Client: The target is the endoribonuclease YbeY from Synergistota: MMKVLTEVTDASQEVLPGGIIERIPGALGSVAEEAFLTLCPGWDRTGEILLSVSFIDEEEMSRLNGRYMGEDYPTDVLSFPIHASDGVFSCPPDLPECLLGDIMICPAKVLENASEAGHSPLRELSLVLVHGLLHLFGWDHETEKKRLEMWEVQKRYRDRVECYLASGGEAGAKAQQERMDQ

My starting design is a 74-residue minibinder: GVSAEEVVEALRELAEILEELGEGDAEAVRRAIELIEEGGEVSERAKRLIRYLYKFYGMLLPEEKREVLEKALQ

Co-folded model of the target and the binder:
Amino acid sequence: MMKVLTEVTDASQEVLPGGIIERIPGALGSVAEEAFLTLCPGWDRTGEILLSVSFIDEEEMSRLNGRYMGEDYPTDVLSFPIHASDGVFSCPPDLPECLLGDIMICPAKVLENASEAGHSPLRELSLVLVHGLLHLFGWDHETEKKRLEMWEVQKRYRDRVECYLASGGEAGAKAQQERMDQ
Amino acid sequence: GVSAEEVVEALRELAEILEELGEGDAEAVRRAIELIEEGGEVSERAKRLIRYLYKFYGMLLPEEKREVLEKALQ
Repeated sequence: MMKVLTEVTDASQEVLPGGIIERIPGALGSVAEEAFLTLCPGWDRTGEILLSVSFIDEEEMSRLNGRYMGEDYPTDVLSFPIHASDGVFSCPPDLPECLLGDIMICPAKVLENASEAGHSPLRELSLVLVHGLLHLFGWDHETEKKRLEMWEVQKRYRDRVECYLASGGEAGAKAQQERMDQ
Repeated sequence: GVSAEEVVEALRELAEILEELGEGDAEAVRRAIELIEEGGEVSERAKRLIRYLYKFYGMLLPEEKREVLEKALQ
């Protein structure tokens, strides 16, 4: 059985809803496994998939965004994929583990965006987590056909992650998925 | 650059698409339109909201409209 390991660190000093950091590995593990199997359907392995999620403050996000994107402002999320390039995900099949990469999140910007968009912080964090995860797999705006598929996957994964984080488990993720499917 | 009118046109198309898909962020798109129409320009606040909306929903727009928003964000 494939295992997804998500390491979460929080250096942002923002107050996040209680227990949310501890629930992120479960929330992302389910959707990361599905995304990996979709991209690698012929790859039958029992190893591990690894990724990290780091919450950082605005100063550090601004520094990273400036260094890697050439922009002087803090953004909400940056992703640093290891095995994705030019929209293609390719992880060597012989490794005992596949290191997907890192997702860096600025929760201050997530909260600001939630307020401006009229969302709960939890829904916004779920959007950001899934967006970051999809970029680790190389999903971007390559073609018109992939764009609608990408939005559909993003919405489905967002809804599952949001339910998982809100209810503390698989039962919550399933309940939200059923409502979105109706 | 692009004109405020071109940006509003692209945003109106995005709002229609999101409404058809049942996506609640159609309302955030309408807020971005309102900011631009009230100010007569694409202000920094409007750009922040457009950048957010483009990140999560811009893939739904046809290429020419995506290019309009990308230019507005430069």

How does it sit on the target?

Consultant: Structures and outcomes here are computed predictions, plausible but untested by experiment. The binder's third helix supplies most of the interface. Its Arg45 and Arg48 pair with target glutamates, Tyr52 hydrogen-bonds to target His119 and Glu124, and Lys55 forms a salt bridge with target Asp76. Binder Phe56 rests against target Leu127, Val128 and His131. Binder Leu21, Tyr57, Met59 and Leu60 gather around target Trp151, while Glu23, in a binder loop, pairs with target Arg123 and Arg158.

Client: Is binding better after Tyr52Arg/Phe56Tyr, or not?

Consultant: Far better, by prediction. Binder Arg52 trades the tyrosine's hydrogen bonds for a salt bridge with target Glu124. Binder Tyr56 keeps the ring's packing and adds a hydrogen bond to target Asp76. Both plausibly suit these acidic partners, though their contributions can't be separated. This becomes the best design so far, and both edits carry forward.

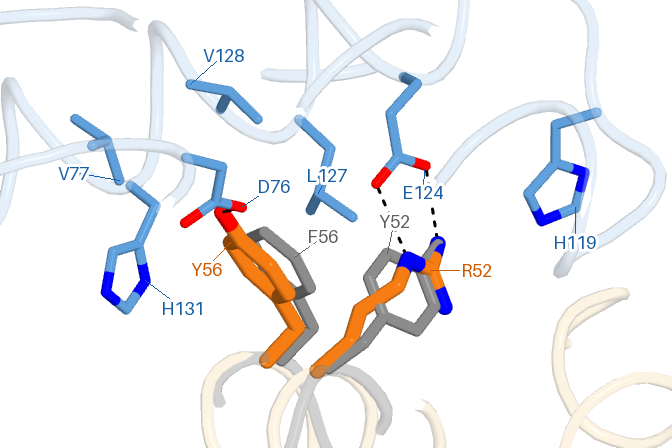
Tyr52Arg/Phe56Tyr, with old side chains gray, new ones orange, and target residues including Asp76, Glu124 and Leu127 blue. The close-ups each come from a single predicted structure, whose polar contacts are dashed; the discussion ignores those that don't recur across predictions.

Client: What's the binding verdict on Glu23Pro?

Consultant: Unfavorable: weaker predicted binding. Proline gives up the loop's salt bridges to target Arg123 and Arg158 and finds no lasting contact. Binder Asp25 takes over both arginines, but apparently that isn't enough.

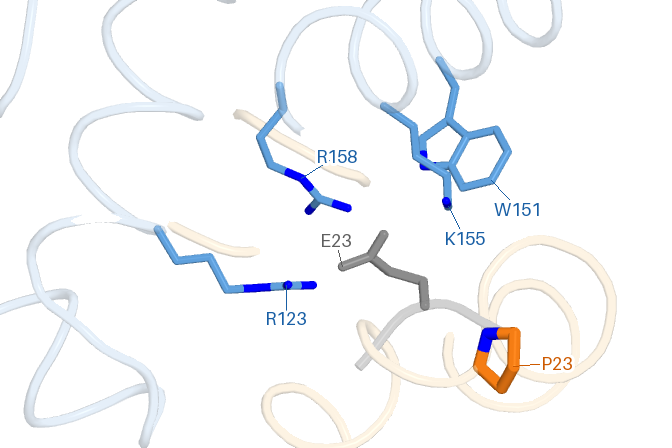
Glu23Pro near target Arg123, Trp151 and Arg158.

Client: Could you estimate whether Glu23Tyr/Arg66Tyr strengthens, weakens or preserves binding?

Consultant: Weakens, by this estimate. Binder Tyr23 lies against target Trp151 instead of pairing with the arginines. In the fourth helix, Tyr66 still touches target Arg147 and removes a positive charge from beside it. The lost salt bridges may outweigh that relief.

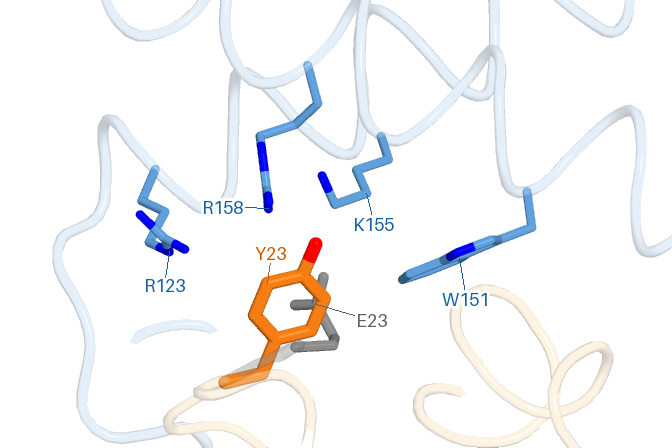
Glu23Tyr near target Arg123, Trp151 and Arg158.

Client: What's the verdict on Ala28Trp/Leu60Gln?

Consultant: Unfavorable, with much weaker binding expected. Beforehand, binder Ala28 sits against target Ala117, and Leu60 against target Trp151. The variant can't be placed reliably, so crowding by tryptophan and loss of a hydrophobic contact are only possible explanations.

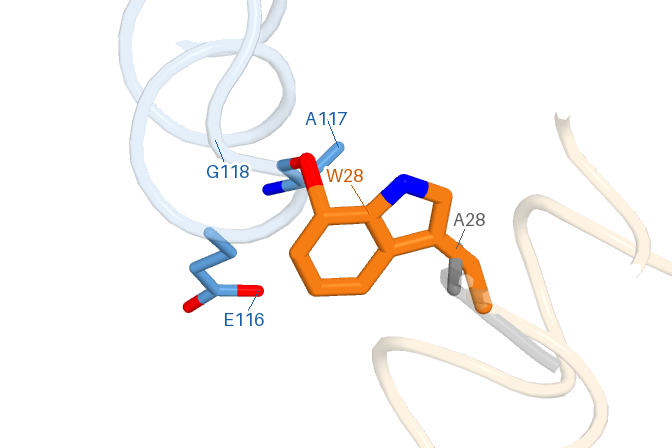
Ala28Trp beside target Glu116, Ala117 and Gly118.

Client: Is binding better after Lys55Glu/Arg66Lys?

Consultant: No, it's predicted to be worse. Binder Glu55 hydrogen-bonds to target His131 but loses lysine's links to target Thr75 and Asp76. Binder Lys66 reaches the backbone of target His141. A negative charge near the aspartate is a likely cost, though neither edit is isolated.

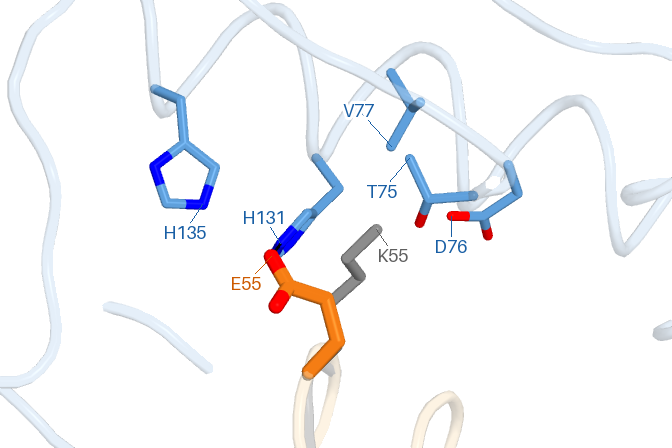
Lys55Glu beside target Thr75, Asp76 and His131.

Client: What's the binding verdict on Tyr56Leu/Leu60Gln?

Consultant: Unfavorable: far weaker modelled binding. The edits remove the ring that bonds to target Asp76 and put a polar amide where leucine meets target Trp151. Either could matter, but there is no trustworthy arrangement from which to read new contacts.

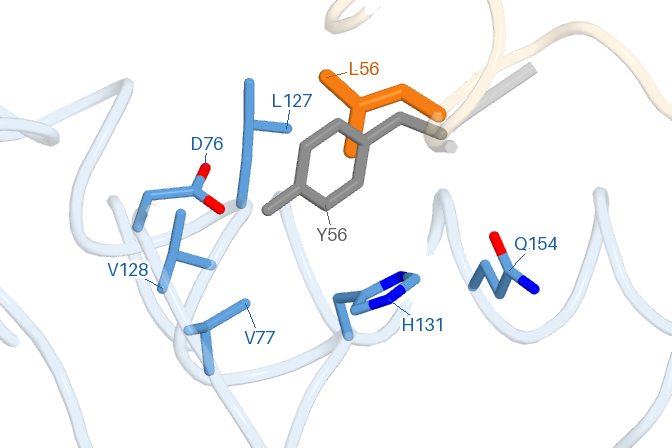
Tyr56Leu with target Asp76, Leu127 and His131.

Client: Would you expect Glu23Asp/Arg52Lys to strengthen, weaken or preserve binding?

Consultant: Weaken it, by this estimate, although both charges are conserved. Binder Lys52 still pairs with target Glu124. The shorter Asp23 contacts target Trp151, leaving the two arginines to binder Asp25. Side-chain reach or shape may therefore matter at one or both positions.

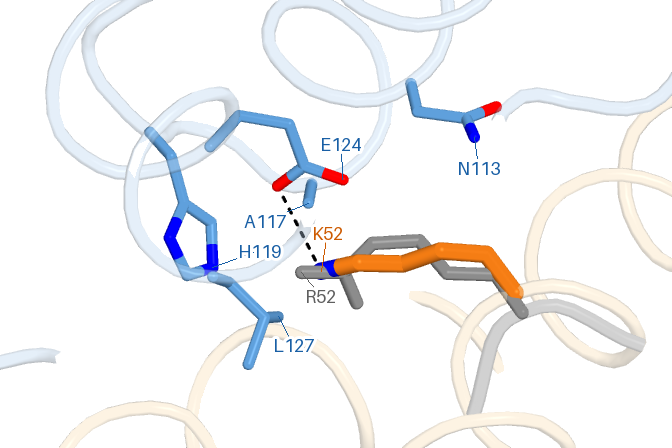
Arg52Lys with target Asn113, His119 and Glu124.

Client: What's the verdict on Leu61Asp?

Consultant: Unfavorable, with a large predicted loss. This binder loop leucine only grazes target Arg147, and aspartate makes no persistent contact, so the interface doesn't explain it. Perhaps leucine supports the binder's own shape.

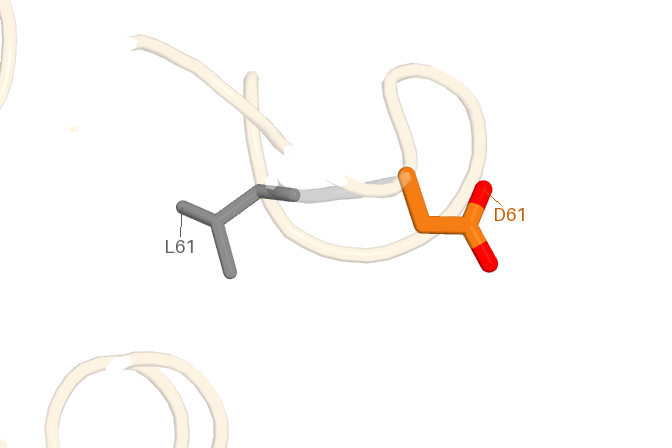
Leu61Asp, with no target residue near enough to show.

Client: Is binding better after Met59Val, or not?

Consultant: It's computed to be worse. Binder Met59, on the third helix, lies against target Arg147 and Trp151. Valine keeps the arginine contacts but loses the tryptophan, probably because it is shorter. The backbone hydrogen bond from binder Tyr56 to target Gln154 also disappears.

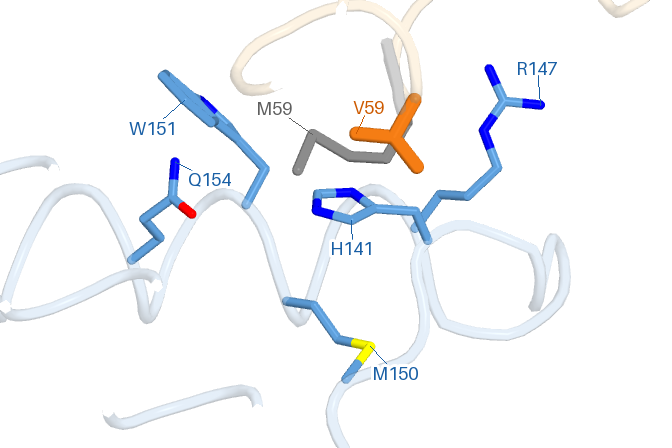
Met59Val among target Arg147, Trp151 and Gln154.

Client: What's the binding verdict on Arg45Asn/Tyr56Ile?

Consultant: Unfavorable: much weaker predicted binding. Binder Arg45 only brushes target Glu116, whereas Tyr56 both packs and hydrogen-bonds. That makes losing the ring the likelier cause, but the edits come together and the variant's placement is uncertain.

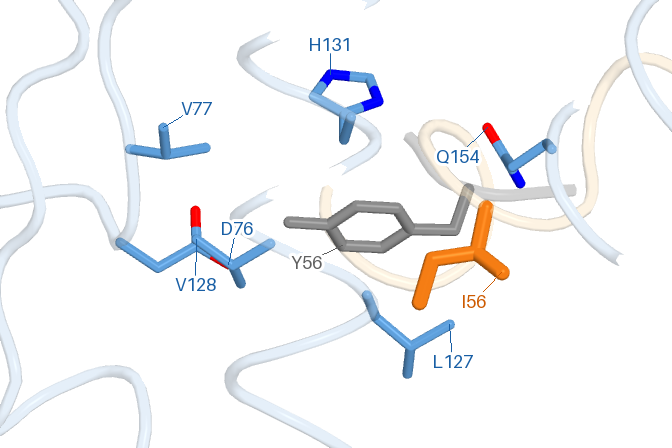
Tyr56Ile with target Asp76, Leu127 and His131.

Client: What's your best estimate for Arg52Tyr/Lys71Glu: stronger, weaker or preserved?

Consultant: Far weaker, by this estimate. Restoring binder Tyr52 replaces the salt bridge to target Glu124 with a hydrogen bond. Position 71, on the fourth helix, has no stable target contact either way. This suggests the charge at 52 matters, though an indirect effect of Glu71 remains possible.

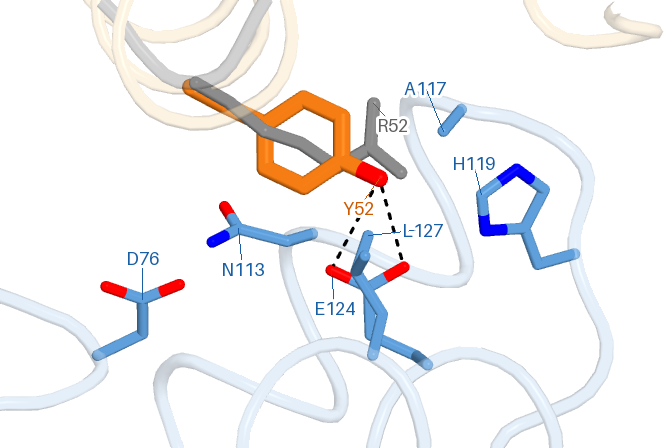
Arg52Tyr with target Asn113, Ala117, Glu124 and Leu127.

Client: What's the verdict on Lys55Met?

Consultant: Unfavorable, with far weaker binding expected. Methionine still lies against target His131 but loses the hydrogen bond to target Thr75 and the salt bridge to Asp76. Since this lone edit roughly preserves size, it points to lysine's charged tip as the valuable part.

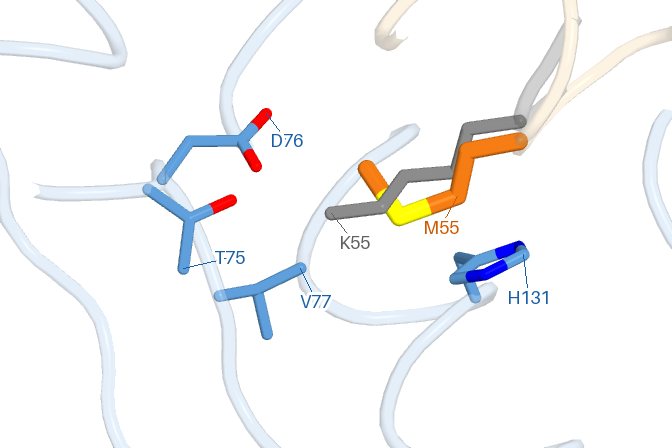
Lys55Met beside target Thr75, Asp76 and His131.

Client: Is binding better after Lys55Arg/Tyr56Leu?

Consultant: No, the prediction is far worse. Binder Arg55 keeps the salt bridge with target Asp76 but loses target Thr75. Binder Leu56 still touches target Leu127 but no longer Asp76, Val128 or His131. Retaining a positive charge apparently can't offset those combined losses.

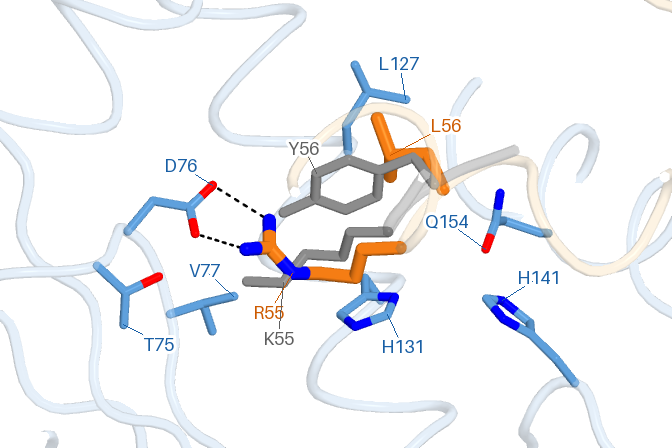
Lys55Arg/Tyr56Leu with target Thr75, Asp76, Leu127 and His131.

Client: What's the binding verdict on Gly24Tyr?

Consultant: Favorable: stronger predicted binding. Glycine, at the start of the binder's second helix, scarcely reaches target Arg123. Tyrosine settles against target His119, Arg123 and Arg158 and hydrogen-bonds to the last. Binder Glu23 trades its bridge with target Arg123 for a hydrogen bond to Trp151. The ring probably helps by covering surface that glycine leaves open. This is now the best design so far, and Tyr24 carries forward.

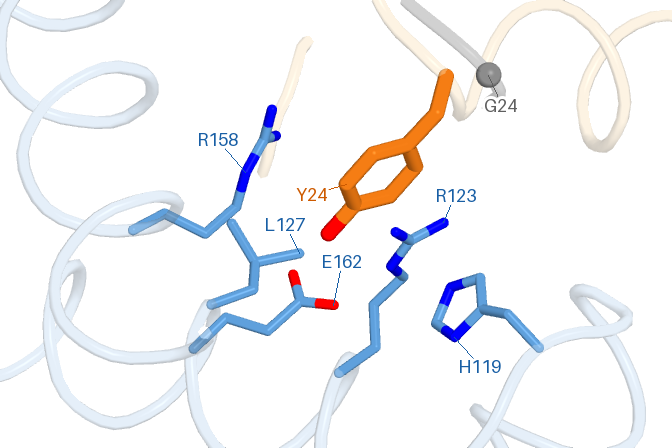
Gly24Tyr among target His119, Arg123 and Arg158.

Client: Would Glu23Pro/Tyr56Leu strengthen, weaken or preserve binding?

Consultant: Weaken it greatly, by this estimate. Binder Pro23 loses the bonds to target Trp151 and Arg158, and Leu56 has no hydroxyl for target Asp76. Binder Tyr24 also shifts from target His119 and Arg123 toward Lys155 and Asp159, so two regions seem disturbed at once.

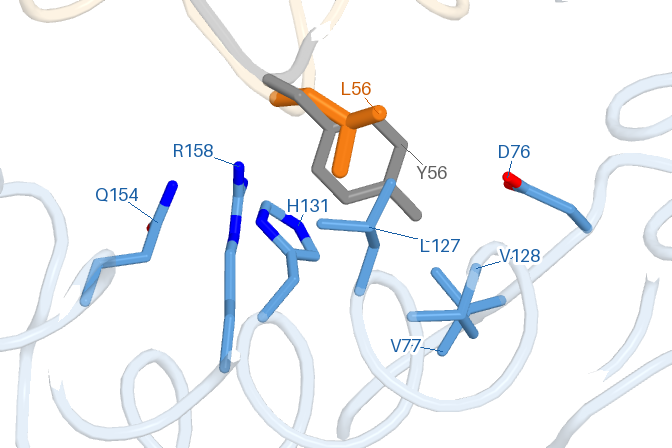
Tyr56Leu with target Asp76, Leu127, His131 and Gln154.

Client: What's the verdict on Gly1Ser/Tyr24Glu?

Consultant: Unfavorable, with weaker modelled binding. The binder's first residue has no steady partner in either form. Binder Glu24 gains a salt bridge with target Arg123 but gives up tyrosine's packing and hydrogen bond. Even between arginines, a broad ring appears more useful here than an opposite charge.

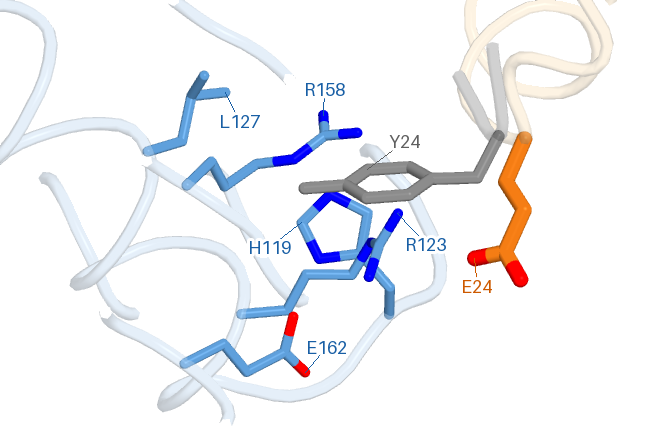
Tyr24Glu among target His119, Arg123 and Arg158.

Client: Is binding better after Glu23Met/Tyr56Asn, or not?

Consultant: It's predicted to be much worse. Methionine lacks the charge that pairs with target Arg158, and asparagine lacks the ring that covers target Leu127 and His131. Those are inferences from the old contacts, since the variant has no dependable placement.

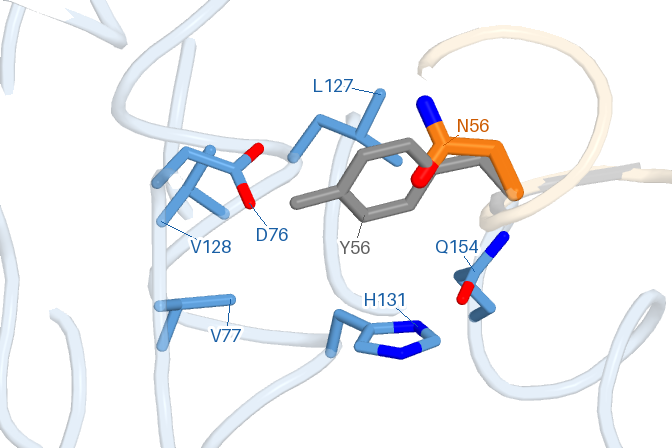
Tyr56Asn, overlaid on the earlier design's pose, with target Asp76, Leu127 and His131.

Client: What's the binding verdict on Ala28Ile/Lys55Val?

Consultant: Unfavorable: far weaker computed binding. Binder Ile28 keeps alanine's contact with target Ala117. Binder Val55 still touches target His131 but loses the bonds to Thr75, Asp76 and the Val77 backbone. That echoes Lys55Met, although the added bulk at 28 could contribute.

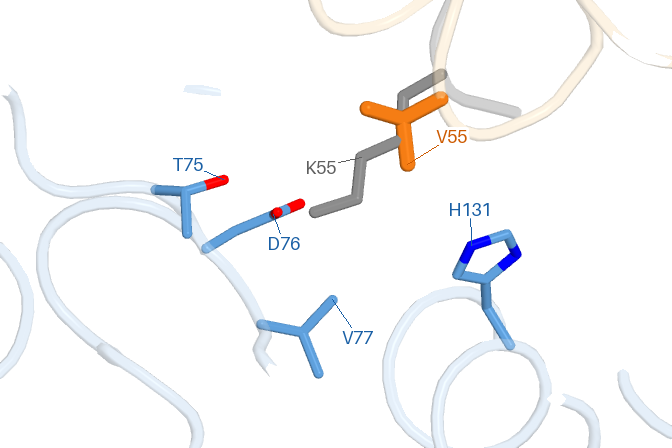
Lys55Val beside target Thr75, Asp76, Val77 and His131.

Client: Which design comes out best overall?

Consultant: The one carrying Gly24Tyr/Tyr52Arg/Phe56Tyr, which has a confidently modelled interface and is predicted to bind far better than the start: GVSAEEVVEALRELAEILEELGEYDAEAVRRAIELIEEGGEVSERAKRLIRRLYKYYGMLLPEEKREVLEKALQ

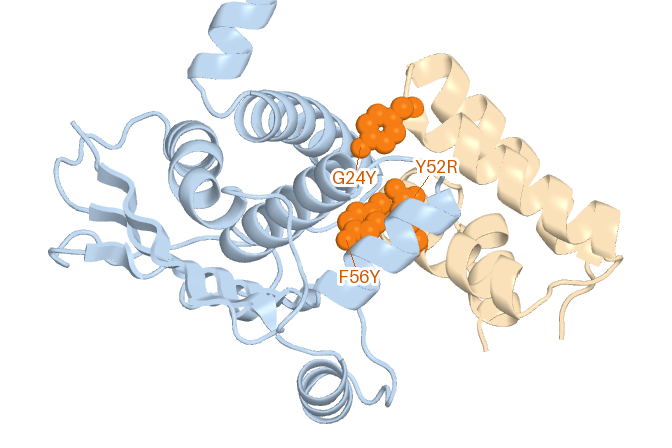
The whole complex, target pale blue and binder pale orange, with the side chains of binder Tyr24, Arg52 and Tyr56 as orange spheres.

Client: So what does this target want from a binder?

Consultant: The predictions favor a third helix that answers the target's acidic groups: arginine at 52 for target Glu124, lysine at 55 for target Thr75 and Asp76, and tyrosine at 56, with its hydroxyl on that same aspartate and its ring against target Leu127 and His131. The case for Lys55 is the most direct, because 52 and 56 change only alongside other edits.

They also favor binder Glu23 and Tyr24 around target Arg158, and long or bulky hydrophobic side chains near target Arg147 and Trp151, namely binder Met59 and, less certainly, Leu60. Binder Leu61 is worth keeping despite its slight contact.

They argue against removing the positive charges at 52 and 55, replacing the rings at 24 and 56, or putting proline at 23, valine at 59 or aspartate at 61. Extra bulk at 28 and swaps that conserve charge also deserve caution, though that evidence comes only from paired edits.